The target was a hotdog fold thioesterase from an Actinomycetes bacterium: MTNPQPDGHRAIVRRGPRHPGIISRIMLISQRRGLTMTDVGDTNSRADADDPRHELWQRKARHFESRVHFNRLCNLRVGQWDDRQVVMHLPHAEQLCNSTDGIHGGVVGALADTCGTAAALAATGADGFIATVSMNINYLAAATTDLTAVGVCVKPGKRIQVSEVSVTDANGRLVAKATITSSLPS

The starting design was a 68-residue minibinder: SDYEDLSEEMREWMEEITEKAKDAYKMYLRYNGLDPEENEEAVEKYVEDVKEDLRENPGEYFRLMFDQ

Backbone model:
């Protein structure tokens, strides 16, 4: 098992300007409605801190990093978690690779899957069990760096949600794109 | 059927999603120590809720799930 949660929260705020789509989102976050204020792993803006769901979102983010055992095994980290999107980071590690220096497609798929169900939880405000009932993924490039997944719930149905996930590498290249359909029992 | 107003392809896909959601709910019941066969009314209620979601805009669900 790689390093537990605390050591993996390296200065995420330094990443804000590095991704074209995420950079645009982070610039909006510095505005009232999307503000992300801190350099040290704080994933939410001041406007997000005023949302009554903020504490739920922070608890779910921690849960996805530490209590979802496969996510912890992969040293997955959660960045943003709110009703607009969920951002997750997966460090490149040899143990996650296929026979090359590319992260195994199954691991990329798991990243897309967990990010998509997280986006559905975030958008609906749910705090319970969620299950993937269908996933479609397209693998578009080799995953040879740290990865960032951005999940957006595009249909926040009461029981059936649809999320779209884009996975990019450290250079902003699109590695995979997925559609996640989830079912929410509660 | 609850999806009879859809094209045959869309209806079949929506029925498959409904069955998968039903199975997920049964798994949720078991995880909470409940027997799905002893809780058939709850399962039926959940399935109806799923159908209500899908019925609201079935073409949009289909496009999002099926058209990559």
């Amino acid at each position: 098992m790689t390093n537990p949660q605390p050591d993996g929260h390296r200065a995420i705020v330094r990443r804000g300007p590095r991704h074209p789509g995420i950079i645009s989102r982070i610039m909006l976050i510095s505005q009232r409605r999307g503000l992300t204020m801190t350099d040290v792993g704080d994933t939410n803006s001041r406007a997000d801190a005023d949302d009554p769901r903020h504490e739920l979102w922070q608890r779910k983010a921690r849960h996805f990093e530490s209590r979802v055992h496969f996510n912890r095994l992969c040293n997955l980290r959660v960045g943003q978690w709110d009703d607009r999107q969920v951002v997750m980071h997966l460090p490149h590690a040899e143990q996650l690779c296929n026979s090359t220096d590319g992260i195994h497609g199954g691991v990329v798929g798991a990243l897309a899957d967990t990010c998509g169900t997280a986006a559905a939880l975030a958008a609906t405000g749910a705090d319970g069990f969620i299950a993937t009932v269908s996933m479609n993924i397209n693998y578009l490039a080799a995953a040879t760096t740290d990865l960032t997944a951005v999940g957006v719930c595009v249909k926040p149905g009461k029981r059936i949600q649809v999320s779209e996930v884009s996975v990019t590498d450290a250079n902003g290249r699109l590695v995979a794109k997925a559609t996640i359909t989830s079912s929410l029992p509660s | 059927s609850d999806y009879e107003d859809l094209s045959e392809e869309m209806r079949e896909w929506m029925e498959e999603i409904t069955e998968k959601a039903k199975d997920a709910y049964k798994m949720y019941l078991r995880y909470n120590g409940l027997d799905p066969e002893e809780n058939e009314e709850a399962v039926e209620k959940y399935v109806e809720d799923v159908k209500e979601d899908l019925r609201e805009n079935p073409g949009e669900y289909f496009r999002l799930m099926f058209d990559q």

The site lay across the target's strands and adjoining loops. It offered nonpolar side chains (Val133, Val154, Ile160, Val162), a basic stretch (Lys155, Lys158, Arg159) and a loop patch formed by Phe129 and Pro185. Three binder helices rested against it.

All structures and outcomes here were computed, with a model's assessment of the interface standing in for any binding experiment. Each variant was made from the working design, the best one up to that point, and compared with it.

## Variant 1: A21V, Y28W

Both mutations enlarged side chains in the binder's helix 1. Ala21 had grazed the target's Val133, Ile160 and Ser183, while Tyr28 had rested on Phe129 and Pro185. The variant was predicted to bind far less tightly than the working design. No reliable complex emerged. Crowding at either position was plausible, but the two could not be separated.

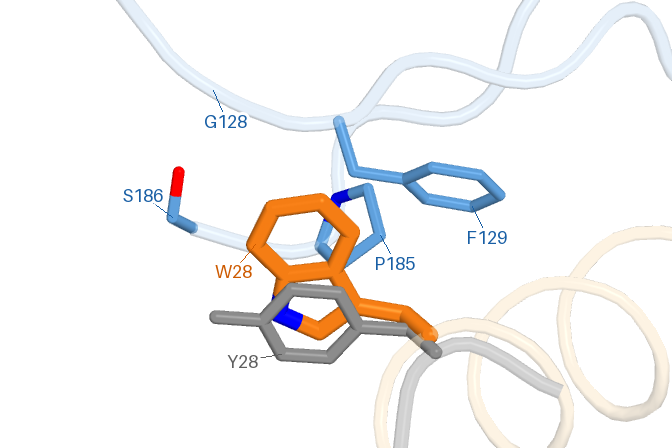
Y28W overlaid on the earlier pose near Phe129 and Pro185, with the old side chain gray, the new one orange and target residues blue. These views use one predicted model apiece and draw its polar contacts as dashes; only those that persist from model to model count as bonds in the text.

## Variant 2: N57D

The binder's Asn57, in the loop before helix 3, had only brushed the target's Lys155. This mutation improved predicted affinity and was carried forward. Asp57 formed a salt bridge with Lys155, so adding charge without adding bulk probably explained the gain. The binder's Asp53 also gained a salt bridge to Arg159, although it and Tyr46 each lost a hydrogen bond.

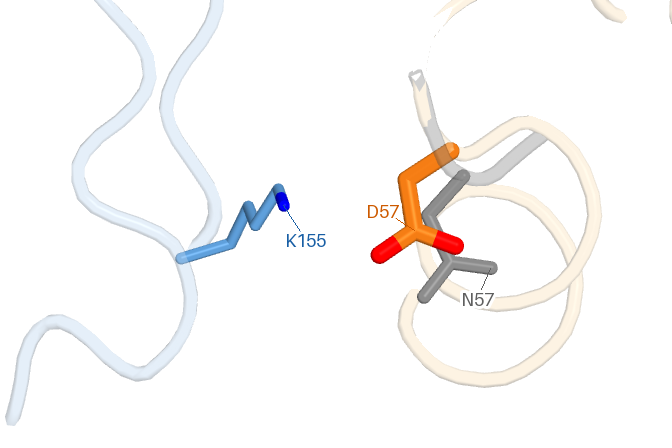
N57D beside the target's Lys155.

## Variant 3: I17V, A21P, M27K, D49N

In helix 1, Ile17 had touched the target's Ile160, Ala21 had made its glancing contacts, and Met27 had met Phe129. In helix 2, Asp49 had paired with Arg159. The bottom line was much poorer predicted binding, with no dependable pose. Proline tends to disrupt helices and asparagine cannot form a salt bridge, but any of the mutations could have contributed.

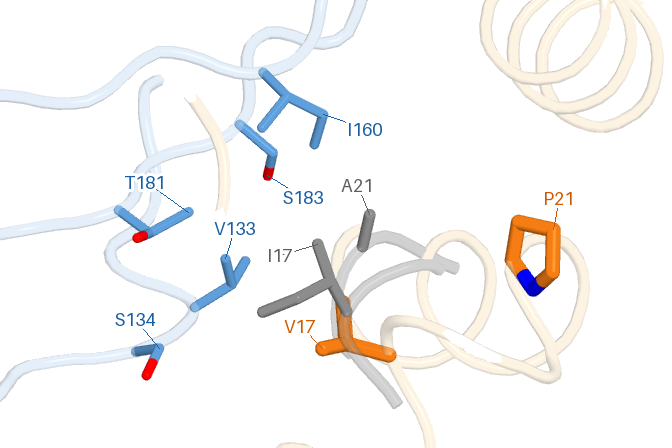
I17V and A21P overlaid on the earlier pose near the target's Val133, Ile160, Thr181 and Ser183.

## Variant 4: Y25A, D49Y

The binder's Tyr25 had lain against the target's Pro185, and Asp49 had formed a salt bridge with Arg159. This variant was expected to bind much more weakly, and its placement was uncertain. Removing both an aromatic ring and a complementary charge may have loosened two neighboring attachments at once.

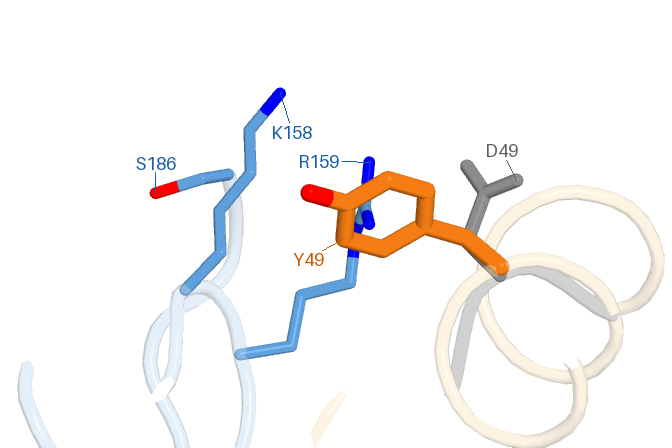
D49Y overlaid on the earlier pose near the target's Lys158, Arg159 and Ser186.

## Variant 5: M65A, D67G

Met65, in the binder's helix 3, had contacted the target's Val162 and Thr181, while Asp67 in the tail had no lasting partner. Modelled affinity rose, and this became the working design. The binder shifted, allowing the Ala65 backbone to hydrogen bond to Thr179 and Lys20 to reach the backbone of Val133, though Asp57 lost its salt bridge. A smaller residue may have let helix 3 settle closer, but Gly67, still without a partner, could also have helped.

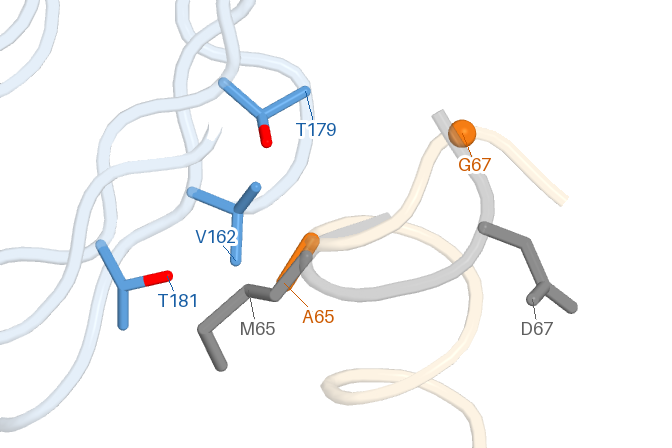
M65A and D67G near the target's Val162, Thr179 and Thr181, with the old binder overlaid on the new pose.

## Variant 6: N32K, L64M

The binder's Asn32, in helix 1, had made no stable contact, whereas Leu64 in helix 3 had touched the target's Lys155 and Val162. The computed result was poorer binding. Met64 additionally reached Val154, and Lys32 found no partner. The pose moved, however, costing the Lys20 hydrogen bond and the contact between Tyr61 and Val162. Those losses may have outweighed the longer reach.

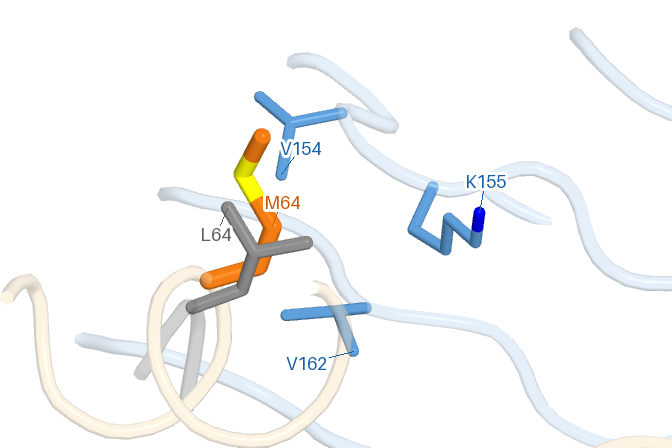
L64M among the target's Val154, Lys155 and Val162.

## Variant 7: Y25F, Y28G, V50L, L64K

These mutations spanned all three helices. Tyr25 and Tyr28 had covered the target's Phe129 and Pro185 patch, Val50 had met Arg159 and Ile160, and Leu64 had met Lys155 and Val162. The model indicated far looser binding and gave no trustworthy arrangement. Gly28 removed a ring and Lys64 brought positive charge toward Lys155, both plausible but unisolated causes.

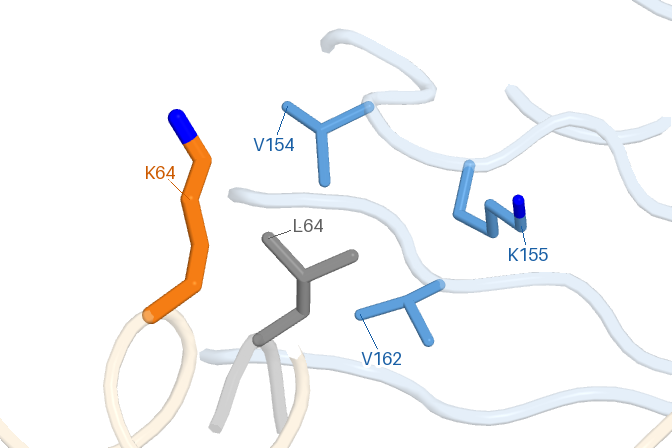
L64K overlaid on the earlier pose near the target's Val154, Lys155 and Val162.

## Variant 8: E15D, D53E, L64V, F66H

Asp53, in the binder's helix 2, had paired with the target's Arg159. Leu64 had touched Lys155 and Val162, Phe66 had touched Asn136, and Glu15 had no regular partner. Predicted affinity increased, and all four mutations were kept.

In a shifted pose, Glu53 retained the salt bridge, lay against Gly157 and Lys158, and hydrogen bonded to the backbone of Lys158, Arg159 and Ile160. Val64 met Val154 and Val162, while Asp15 and His66 made no lasting contacts. Lys155 exchanged the binder's Glu60 for Asp57 as its salt bridge partner. Glutamate's extra methylene may have positioned its carboxylate better against the loop, though no mutation was tested alone.

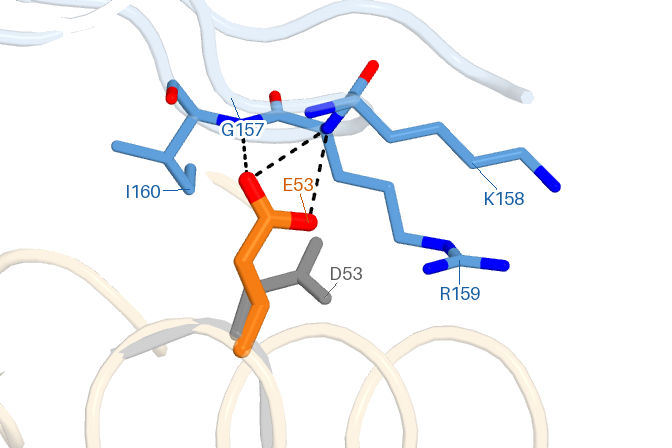
D53E at the target's Gly157, Lys158, Arg159 and Ile160, with the old binder overlaid on the new pose.

## Variant 9: E9A, E12A

Neither glutamate, both early in the binder's helix 1, had consistently touched the target. On balance, predicted binding was about the same, and the working design stayed. The alanines found no partners either, suggesting that these charges mattered little to the interface.

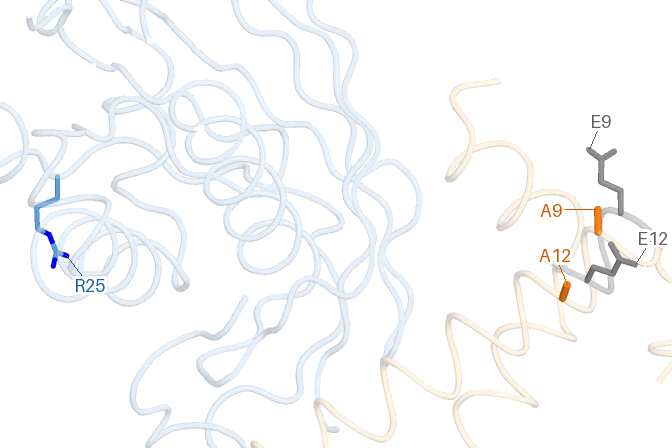
E9A and E12A, shown with the target's Arg25.

## Variant 10: E9D, L54N, Y61R, A65I

Leu54 in helix 2 and Tyr61 in helix 3 had both packed against the target's Ile160, with Tyr61 also bonding to its backbone and touching Lys155. Ala65 had met Val162 and made backbone hydrogen bonds to Asn136 and Thr179. Glu9 had no partner.

This variant was expected to bind far less tightly. Asn54 and Ile65 made only faint contacts, Arg61 sat close to the like-charged Lys155, and Glu53 lost its salt bridge. Repulsion, poorer packing and the lost hydrogen bonds at positions 61 and 65 probably shared responsibility.

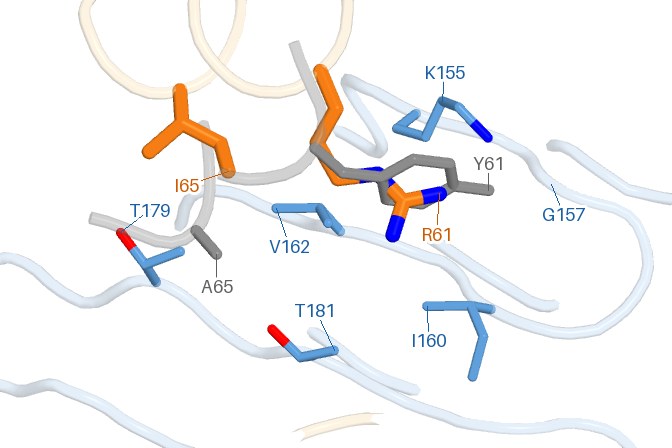
Y61R and A65I near the target's Lys155, Ile160, Val162 and Thr179.

## Variant 11: Y25I, F62L

The binder's Tyr25 had rested on the target's Pro185, while Phe62 in helix 3 had no persistent target contact. Modelled affinity fell sharply. Ile25 still touched Pro185, but the binder moved and helix 1 picked up the target's Ile22 and Ile26. Meanwhile Glu53 lost its salt bridge, and Ala65 lost Val162 and Thr179. The new nonpolar contacts apparently could not compensate.

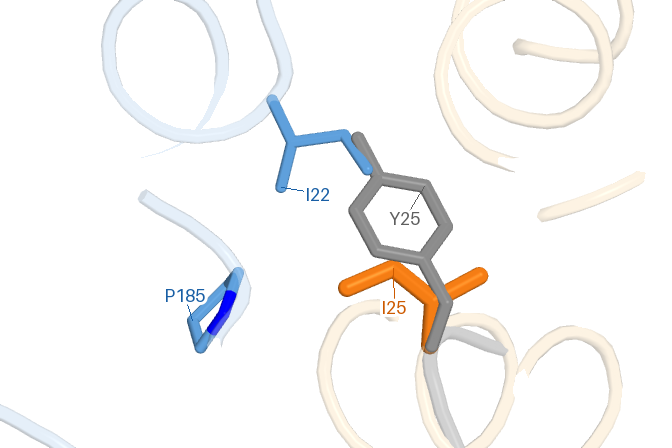
Y25I near the target's Ile22 and Pro185, with the old binder overlaid on the new pose.

## Variant 12: K20R, A21K, E53Q, F62Y

The binder's Lys20 had contacted the target's Val133, with Ala21 lightly touching the same area. Glu53 had gripped the Arg159 loop, and Phe62 had no partner. The prediction was much poorer binding, without a credible pose. Neutralizing Glu53 or forcing lysine into alanine's space could each have been responsible.

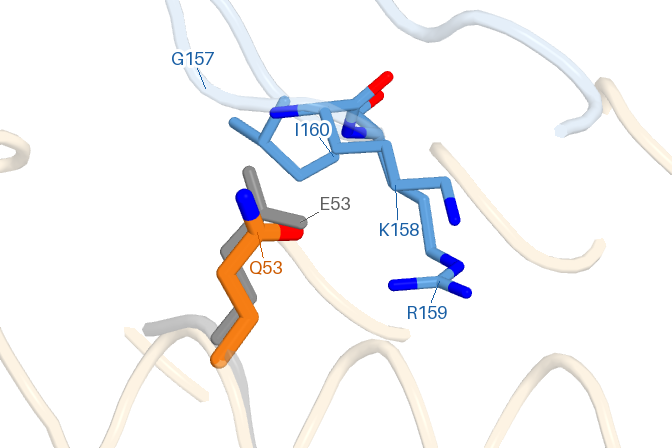
E53Q overlaid on the earlier pose at the target's Gly157, Lys158, Arg159 and Ile160.

## Variant 13: Y28L, V50L, E60A, H66Q

The binder's Tyr28 had covered the target's Phe129 and Pro185, and Val50 had met Arg159 and Ile160. Glu60 had merely skimmed Lys155, and His66 had no stable contact. The variant was predicted to hold the target far more weakly. Both leucines kept the old partners, so local contacts did not explain this. Elsewhere, Ile17 lost Thr181, and Tyr61 and Ala65 each lost a hydrogen bond, suggesting a subtly poorer fit.

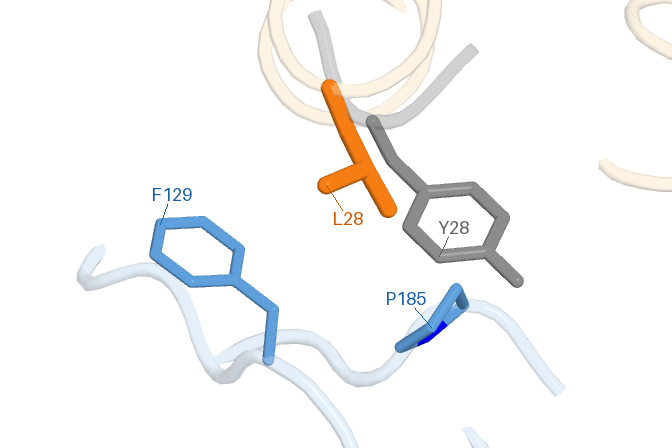
Y28L against the target's Phe129 and Pro185.

## Variant 14: E9D, Y31R, Y46F, A65I

Tyr46, in the binder's helix 2, had packed on the target's Arg159, Leu184 and Pro185 and hydrogen bonded to the Leu184 backbone. Tyr31 had touched Phe129, Ala65 had met Val162, Asn136 and Thr179, and Glu9 had no partner.

Computed affinity dropped greatly. Arg31 still reached Phe129, but Phe46, lacking a hydroxyl, lost Leu184 entirely. Ile65 kept Val162 without the backbone hydrogen bonds, and Glu53 lost its salt bridge. These polar losses together offered a likely explanation.

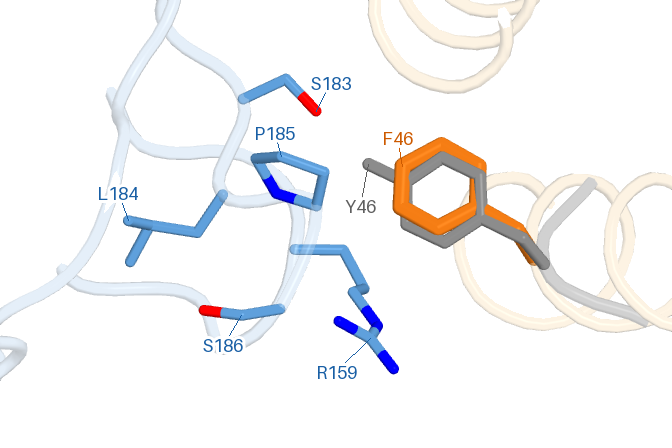
Y46F near the target's Arg159, Leu184 and Pro185.

## Variant 15: A21S

Ala21, in the binder's helix 1, had lightly touched the target's Val133, Ile160 and Ser183. Predicted binding was essentially unaffected, and the mutation was not kept. Ser21 made the same faint contacts, suggesting that a small residue sufficed here.

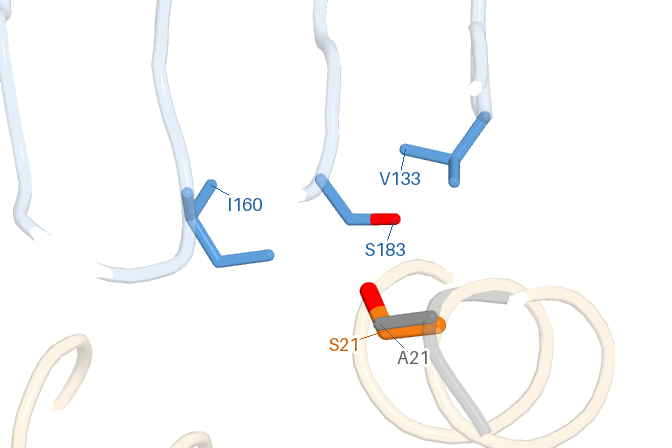
A21S near the target's Val133, Ile160 and Ser183, with the old binder overlaid on the new pose.

## The final design

The best design was variant 8, carrying E15D, D53E, N57D, L64V, M65A, F66H and D67G. Its interface was modelled with confidence, and it was predicted to bind far better than the start.

Its sequence was: SDYEDLSEEMREWMDEITEKAKDAYKMYLRYNGLDPEENEEAVEKYVEDVKEELREDPGEYFRVAHGQ

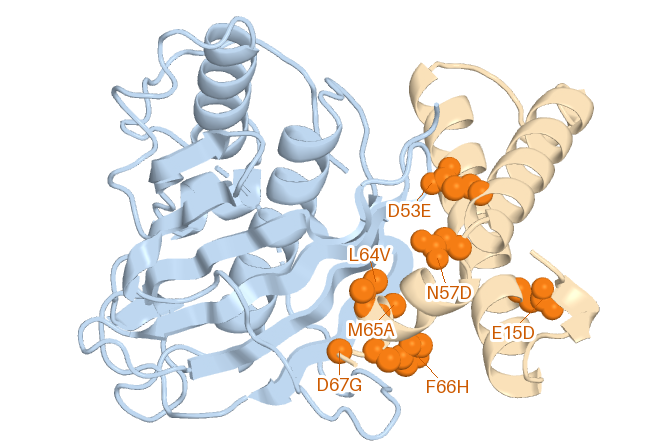
The final complex, with the target pale blue, the binder pale orange and side chains that differ from the start as orange spheres.

## What the target wanted

The predictions favored acidic binder residues along the target's basic stretch: Asp49 and Glu53 at Arg159, and Asp57 at Lys155. Only Asp57 showed its benefit in isolation, so the other preferences were less certain.

They also favored tyrosines at binder positions 25, 28, 31 and 46 around the target's Phe129 and Pro185, with Tyr46 and Tyr61 bonding to target backbone. The binder's Ile17, Val50 and Leu54 supplied nonpolar cover for Ile160. Compact residues suited the strands, with Val64 and Ala65 over Val162, and alanine or serine at position 21.

The changes to avoid, judging from combined mutations, were added bulk at positions 21, 50 and 65, positive charge facing Lys155, loss of the acids at Arg159, and replacement of the interface tyrosines.